Target, a DUF5133 domain-containing protein from Streptomyces (possibly one domain of it): MLLPDRHLVADLLARYRAWERLVLADPLDETTRGRFEDVAYTLCVLMGQRTAREAIWHAETYLRRTRPVPIFPDGTEPVGPGVHEISAE

Starting nanobody: QLQLVESGGGLVQAGGSLRLSCTASGSIGAAGWFRQGPGKEREFVAVIMRRDDTAYYVDSVKGRFTISRDNAKNTLYLQMNSLKSEDTAVYYCAAKGGPRYNKLYWGKGTRVTVSS

Predicted structure:
């Protein structure tokens, strides 16, 4: 699978990190957790990864490199603070 | 298991339009479209968030393609305008499921052929 454009990955990862901070600041707010999960799910689709954890890891790895290598789908779901990850397996 | 079924593919002349649909057997979270051209790797096309309809597109389709969704029908759409020969591909729907599904699910694809 070809990697997405770097600017898309960077924008979505930045959005993920912003919502992550908001969840940490107010862990009981279900609206904030829902927005965080939506961004995590969207990053899974963008990166072609099964789990948020794997999508985040691949996104960060991709952005650190000067030239990306192809990402092969598969991975481990990242765990956010105080939110249920999208796991039913 | 969540099932995704694409439809709306076909043969169209360059400059023409097609609308793809992807119907899910249940509730879906974030969802998107990918494509695989002849002899090419599968590539990201577009993705849409569930909650605020924010959408992201590969640069080569920006301004020509529009992703949208109808959550009441569990359906994802891709409106493709100003089609070019390089848009020829099998188009795949992909989605994260709703509650109880923690996988990325793929449809079987629908073929789009753009003739000059």
């Amino acid at each position: 699978m070809l990697l997405p454009d770097r600017h898309l990955v960077a924008d979505l990862l930045a959005r993920y990190r912003a919502w992550e901070r908001l969840v940490l600041a107010d862990p009981l707010d279900e609206t904030t957790r829902g927005r965080f999960e939506d961004v995590a799910y969207t990053l899974c689709v963008l990166m072609g990864q099964r789990t948020a954890r794997e999508a985040i890891w691949h996104a960060e790895t991709y952005l650190r490199r000067t030239r990306p290598v192809p990402i092969f789908p598969d991975g481990t779901e990242p765990v956010g603070p105080g939110v249920h990850e999208i796991s039913a397996e | 298991q969540l099932q995704l079924v694409e439809s709306g593919g076909g043969l169209v002349q360059a400059g023409g339009s097609l609308r793809l649909s992807c119907t899910a057997s249940g509730s879906i979270g974030a969802a998107g479209w990918f494509r695989q051209g002849p002899g090419k790797e599968r590539e990201f096309v577009a993705v849409i968030m569930r909650r605020d309809d924010t959408a992201y597109y590969v640069d080569s389709v920006k301004g020509r393609f529009t992703i949208s969704r109808d959550n009441a029908k569990n359906t994802l759409y891709l409106q493709m305008n100003s089609l070019k020969s390089e848009d020829t591909a099998v188009y795949y729907c992909a989605a994260k499921g709703g509650p109880r599904y923690n996988k990325l699910y793929w449809g079987k694809g629908t073929r789009v052929t753009v003739s000059s």

The site combined two helical stretches of the target, around H7 to R15 and G34 to L46, with loop residues at the N terminus and at G48 to R50. The binder's F34, F44 and V47 covered a largely nonpolar patch formed by target M1, L8, T42, V45 and L46. Around it, binder Y56 hydrogen-bonded to target D11 and R15, and binder residues 50 to 52 met target G34, R35 and D38.

Numbering ran sequentially along each chain, not by an antibody scheme. All structures and effects reported here were computed predictions, not measurements. Each candidate was built from the best design so far, the incumbent, and compared with it.

## Candidate 1: V47->N + T54->W + K96->Y

Binder V47 rested on target T42 and V45, and T54 grazed target R15. Binder K96 lay against target Y41 and C44 and hydrogen-bonded to the target R50 backbone. Predicted affinity fell sharply. The variant could not be placed reliably, and no single replacement could be blamed, though a polar asparagine may have suited the nonpolar patch poorly.

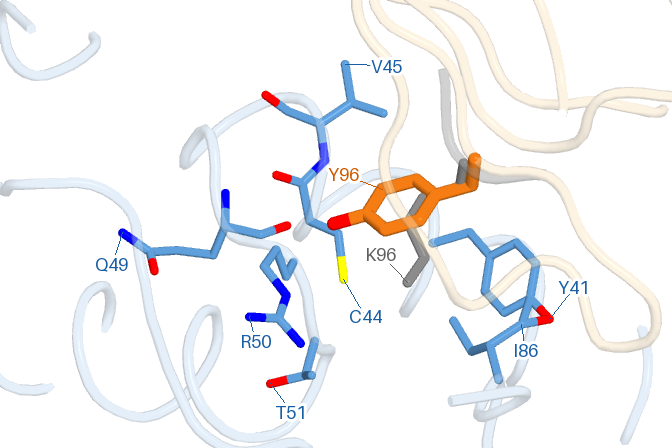
K96->Y overlaid on the earlier pose near target Y41, C44 and R50, with the old side chain gray, the new one orange and target residues blue. Only one of the repeated predictions is pictured each time, with dashes for its possible hydrogen bonds; the text goes by what most predictions agree on, which may be fewer bonds.

## Candidate 2: L104->Y

Binder L104 touched target V45, G48 and Q49, where helix gave way to loop. The candidate underperformed in silico. Tyrosine contacted target C44, V45 and G48 and hydrogen-bonded to the V45 backbone, but no longer met Q49, and binder D59 lost its packing against target H7. The new bond may not have made up for a bulkier, stiffer side chain.

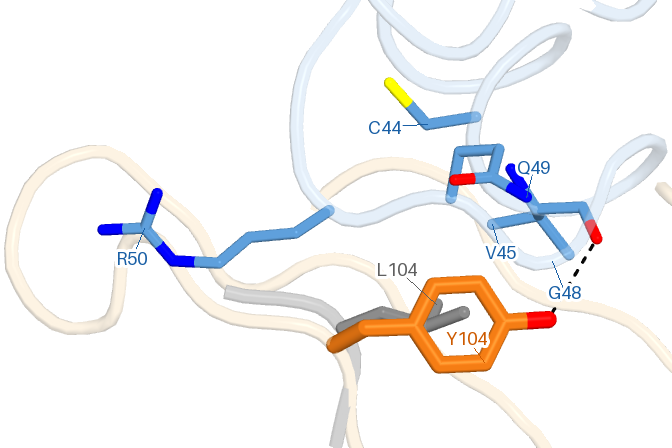
L104->Y beside target C44, V45, G48 and Q49.

## Candidate 3: A30->P

Binder A30 sat against target Y41 and T42. Predicted affinity rose, and this candidate became the incumbent. Proline kept both contacts and added target D38, which binder M49 ceased to touch. Binder Y101 and the R100 backbone also engaged target Y41. The ring probably filled more space along the helix and may have stiffened its own loop.

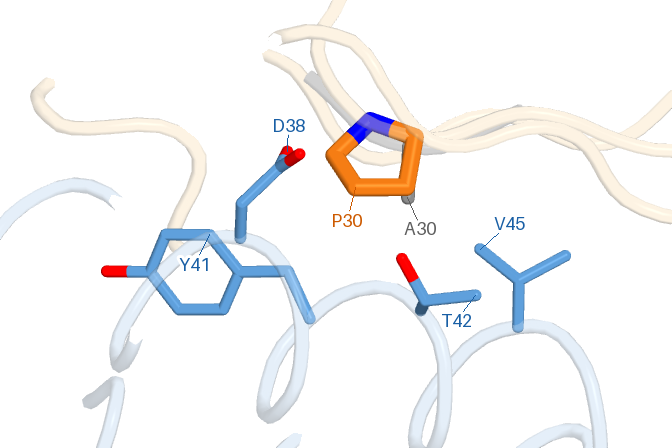
A30->P with target D38, Y41, T42 and V45.

## Candidate 4: V47->F

Binder V47 contacted target T42 and V45 at the center of the site. With phenylalanine there, predicted affinity fell steeply. The binder took a different pose, with F47 against target L28, E30 and R33. The original space was likely too tight for an aromatic ring.

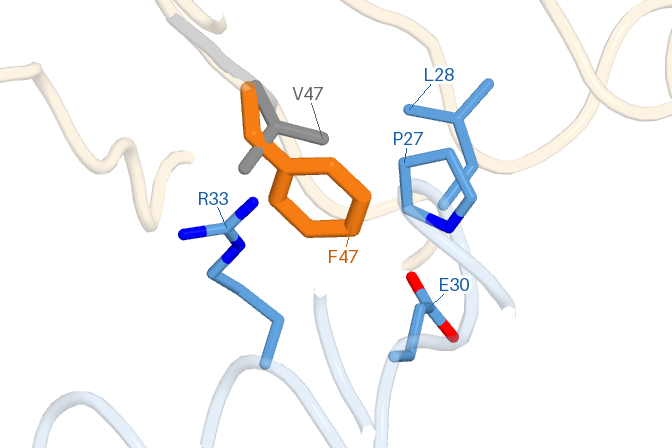
V47->F near target P27, L28, E30 and R33, with the old binder overlaid on the new pose.

## Candidate 5: M49->A

Binder M49 reached target R15, V39 and T42, spanning both helical stretches. The alanine variant outperformed the incumbent in silico and was carried forward. A49 only brushed target D38 and T42, while binder R100 lost its bond to target Y41 and binder L104 its contact with target V45. These contacts did not explain the gain; methionine may have been crowded or costly to hold in place.

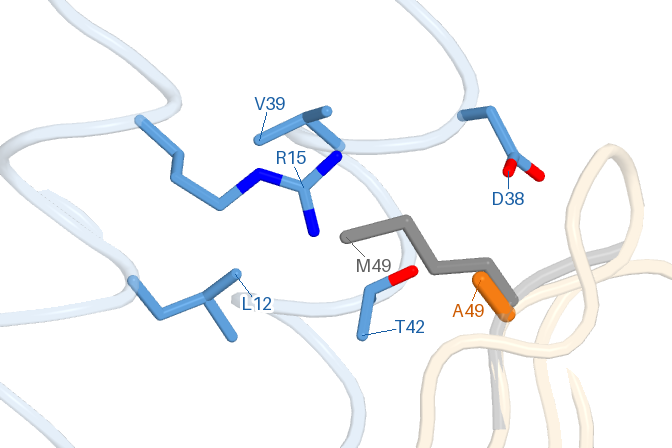
M49->A among target L12, R15, D38, V39 and T42.

## Candidate 6: N102->G

Binder N102 made only glancing contact with target Y41 and R50. Predicted affinity held about level, and the incumbent stayed. Glycine still grazed target R50, and the amide it replaced had probably contributed little.

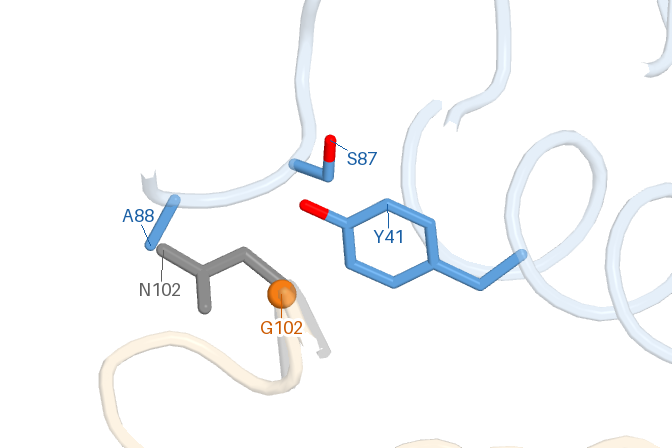
N102->G with target Y41, S87 and A88.

## Candidate 7: K103->Y

In the incumbent, binder K103 had no consistent partner on the target. The candidate performed about equally in silico and was not kept. Tyrosine lay against target R50 and E89 and bonded to the E89 backbone, while binder R100 and N102 gained hydrogen bonds to target Y41. Such bonds at the rim may offer little over bonds to water.

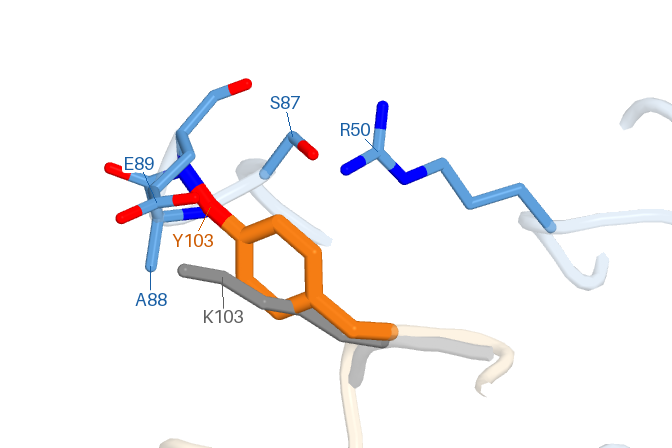
K103->Y near target R50 and E89, with the old binder overlaid on the new pose.

## Candidate 8: R50->K

Binder R50 hydrogen-bonded to target D38 through its backbone. The replacement left predicted affinity essentially unchanged, and arginine stayed. Lysine made the same bond, binder Y56 gained contact with target T42, and the binder R100 backbone bonded to target Y41. A main-chain interaction would be expected to tolerate so conservative a swap.

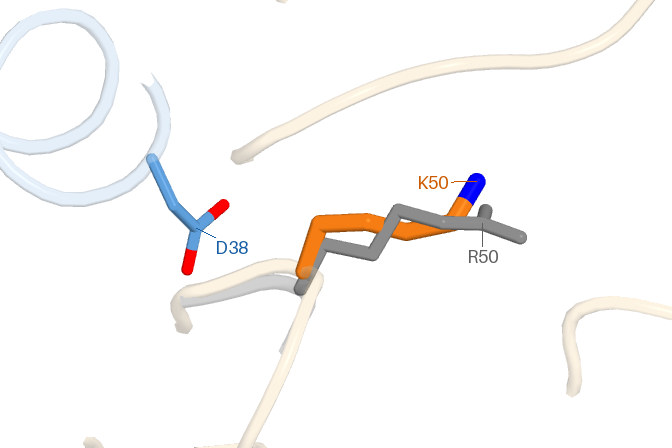
Binder R50->K beside target D38.

## Candidate 9: A94->D

Binder A94 lay just within reach of target V45. The candidate underperformed by a wide margin in silico, and no dependable binding pose emerged. Aspartate probably placed a charge in a sheltered spot with nothing to pair with, disturbing either the interface or the nanobody's own packing.

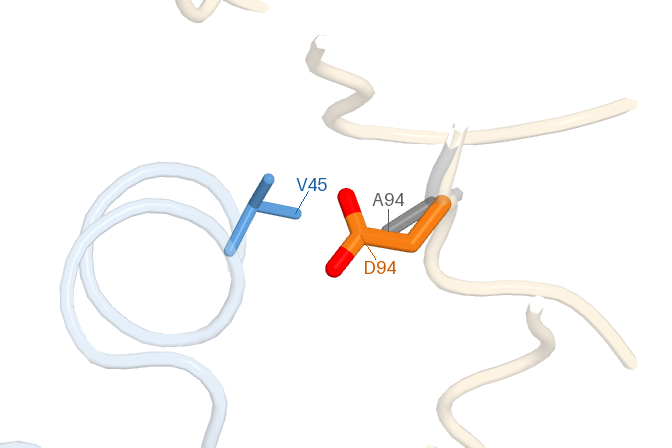
A94->D near target V45, with the variant overlaid on the earlier pose.

## Candidate 10: R51->I

Binder R51 stretched along target G34, R35 and D38, hydrogen-bonding to the G34 backbone and, through its own backbone, to D38. Predicted affinity was about the same, so the incumbent remained. Isoleucine gave up target G34 but kept the other interactions, suggesting that neither that bond nor the positive charge was essential.

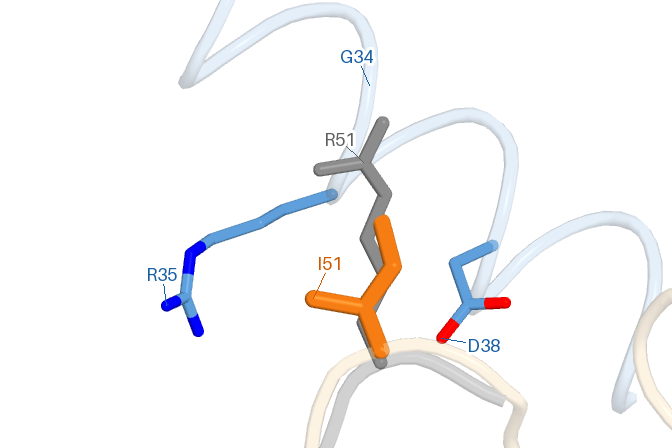
R51->I with target G34, R35 and D38.

## Candidate 11: R51->L

The same binder arginine, lying along target G34, R35 and D38, was changed to leucine. This candidate roughly matched the incumbent in silico and was not adopted. Like isoleucine, leucine covered target R35 and D38 and kept the backbone bond, so the branching of the side chain seemed unimportant.

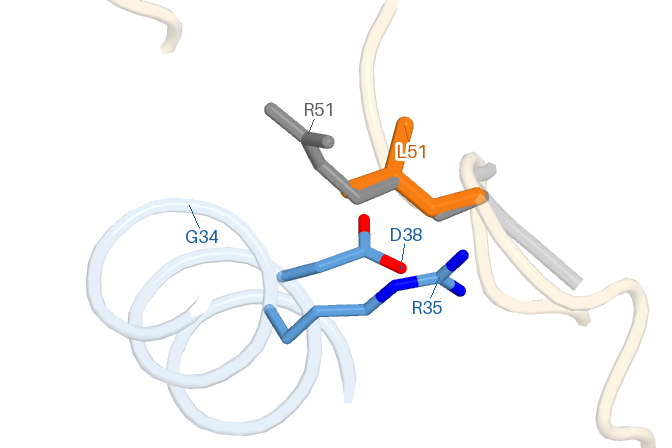
R51->L with target G34, R35 and D38.

## Candidate 12: R51->G

Glycine removed the binder side chain that had touched target G34, R35 and D38. Predicted affinity fell. Only the backbone bond to target D38 survived. Alongside the isoleucine and leucine results, this suggested that the position needed some bulk against the helix, although glycine's flexibility could also have hurt.

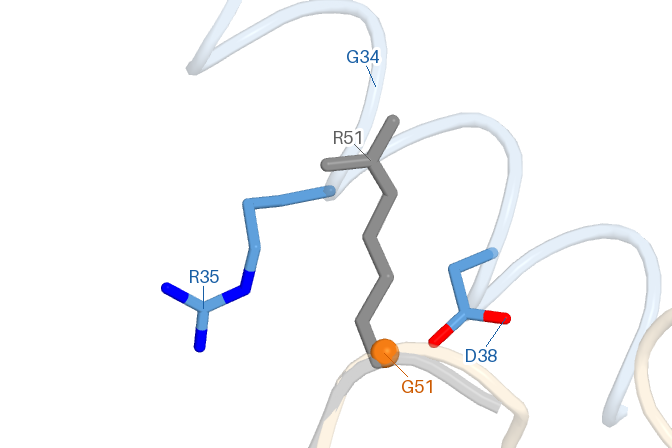
R51->G with target G34, R35 and D38.

## Candidate 13: R51->G + K96->P + R100->S

Binder R51 met target G34, R35 and D38; binder K96 met target Y41, C44 and the R50 backbone; and binder R100 formed a salt bridge with target E37. The fall in predicted affinity was large. G51 kept only its backbone bond, P96 touched target V45 instead, and S100 made a backbone bond to target Y41 but no salt bridge. Glycine alone had cost less, so one or both of the other replacements probably added to the loss.

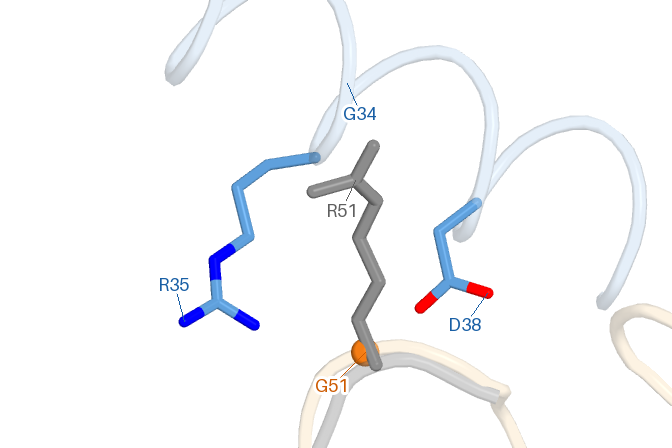
The R51->G replacement of this candidate, with target G34, R35 and D38.

## Candidate 14: R100->V

Binder R100, the salt-bridge partner of target E37, was replaced on its own. The variant underperformed heavily in silico. Valine made only faint contact with target Y41. Loss of the charge pair was the likely cause, consistent with the serine-containing candidate, since neither short, neutral side chain could stand in for arginine.

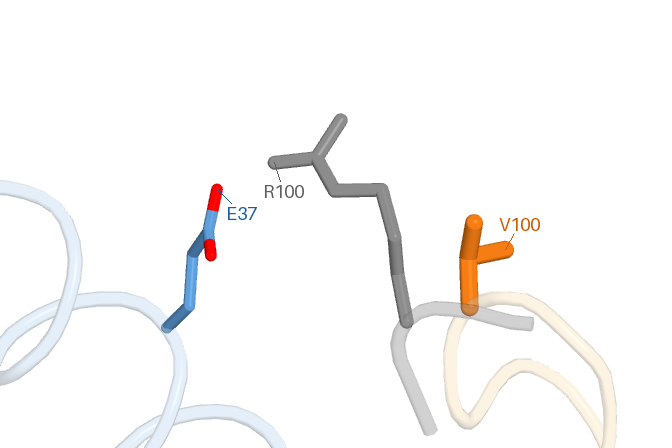
R100->V with target E37.

## Candidate 15: G32->N

Binder G32 was in marginal contact with target V45. Predicted affinity fell far below the incumbent's. Asparagine pressed on target V45 and hydrogen-bonded to target Y41, and the pose shifted. Binder F44, V47 and A49 gained contacts, but binder P30 lost target D38 and T42, and binder F34 lost target V45. Having no side chain at this position probably let the helix sit close.

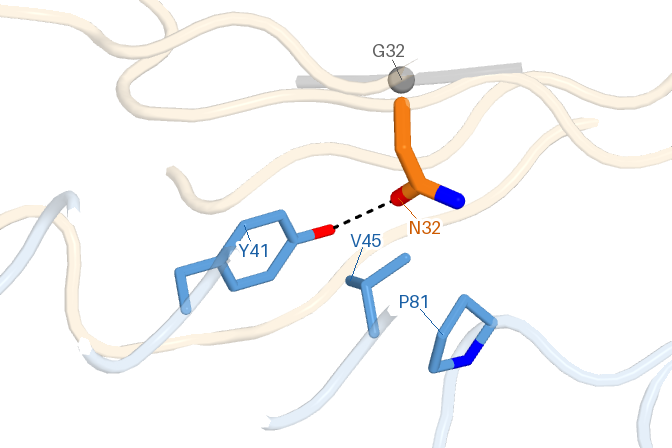
G32->N near target Y41, V45 and P81, with the old binder overlaid on the new pose.

## Candidate 16: K96->V + N102->G + K103->Y

Binder K96 touched target Y41 and C44 and bonded to the target R50 backbone. Binder N102 skimmed target Y41 and R50, and binder K103 had no stable partner. Predicted affinity rose, and all three replacements were kept.

V96 retained target Y41, G102 stayed peripheral, and Y103 lay against target R50 and T51. Binder L104 regained target V45 and formed a backbone-to-backbone bond with target R50, while binder F34 reached target G48. The binder loop may thus have settled closer to the target loop. N102->G and K103->Y had each been neutral alone, but K96->V was never isolated, so the gain could have come from valine or from the combination.

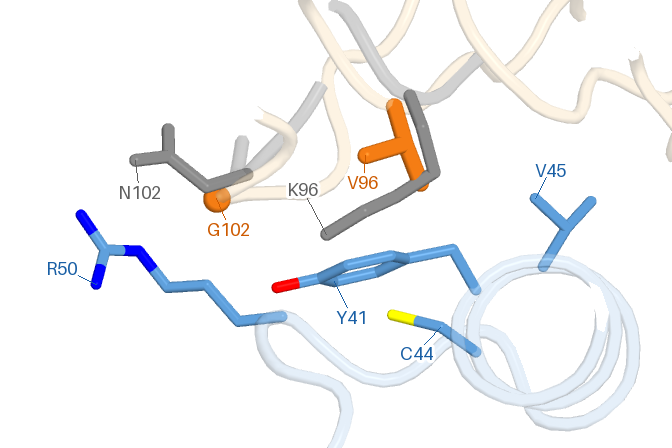
K96->V and N102->G with target Y41, C44, V45 and R50.

## Overall design and target preferences

The best design carried A30->P + M49->A + K96->V + N102->G + K103->Y. It far outperformed the starting nanobody in silico, and its interface was predicted with confidence.

Its sequence: QLQLVESGGGLVQAGGSLRLSCTASGSIGPAGWFRQGPGKEREFVAVIARRDDTAYYVDSVKGRFTISRDNAKNTLYLQMNSLKSEDTAVYYCAAVGGPRYGYLYWGKGTRVTVSS

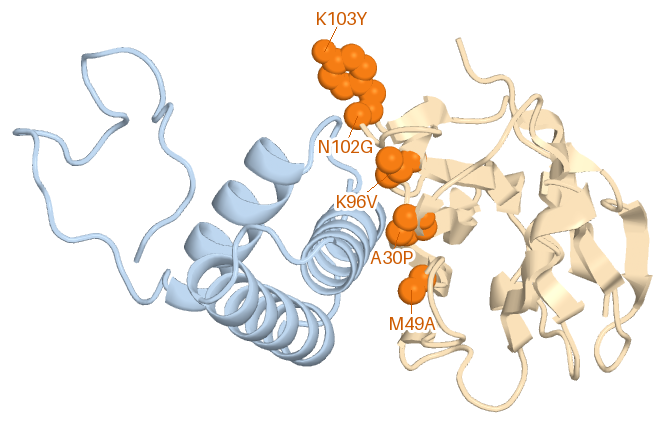
The whole final complex, with the target pale blue, the binder pale orange and side chains that differ from the start as orange spheres.

The predictions favored a close, mostly nonpolar fit over target Y41, T42 and V45, with proline at binder position 30, valine at 47 and small residues at 32, 49 and 94. Binder F34, F44, Y56 and W106 supplied aromatic contacts, and binder residues 41 to 43 held the target's N terminus, though none of these was varied.

Toward the edges, the predictions favored a side chain with aliphatic bulk at binder 51, leucine over tyrosine at 104, and V96, G102 and Y103 as a set. Arginine and lysine served equally at binder 50. Arginine was preferred at 100, although its salt bridge with target E37 was not among the final design's modelled contacts.

The changes to avoid, by prediction, were added bulk at binder 32 or 47, a negative charge at 94, glycine at 51 and a short neutral residue at 100. Extra hydrogen bonds were not enough by themselves to raise predicted affinity.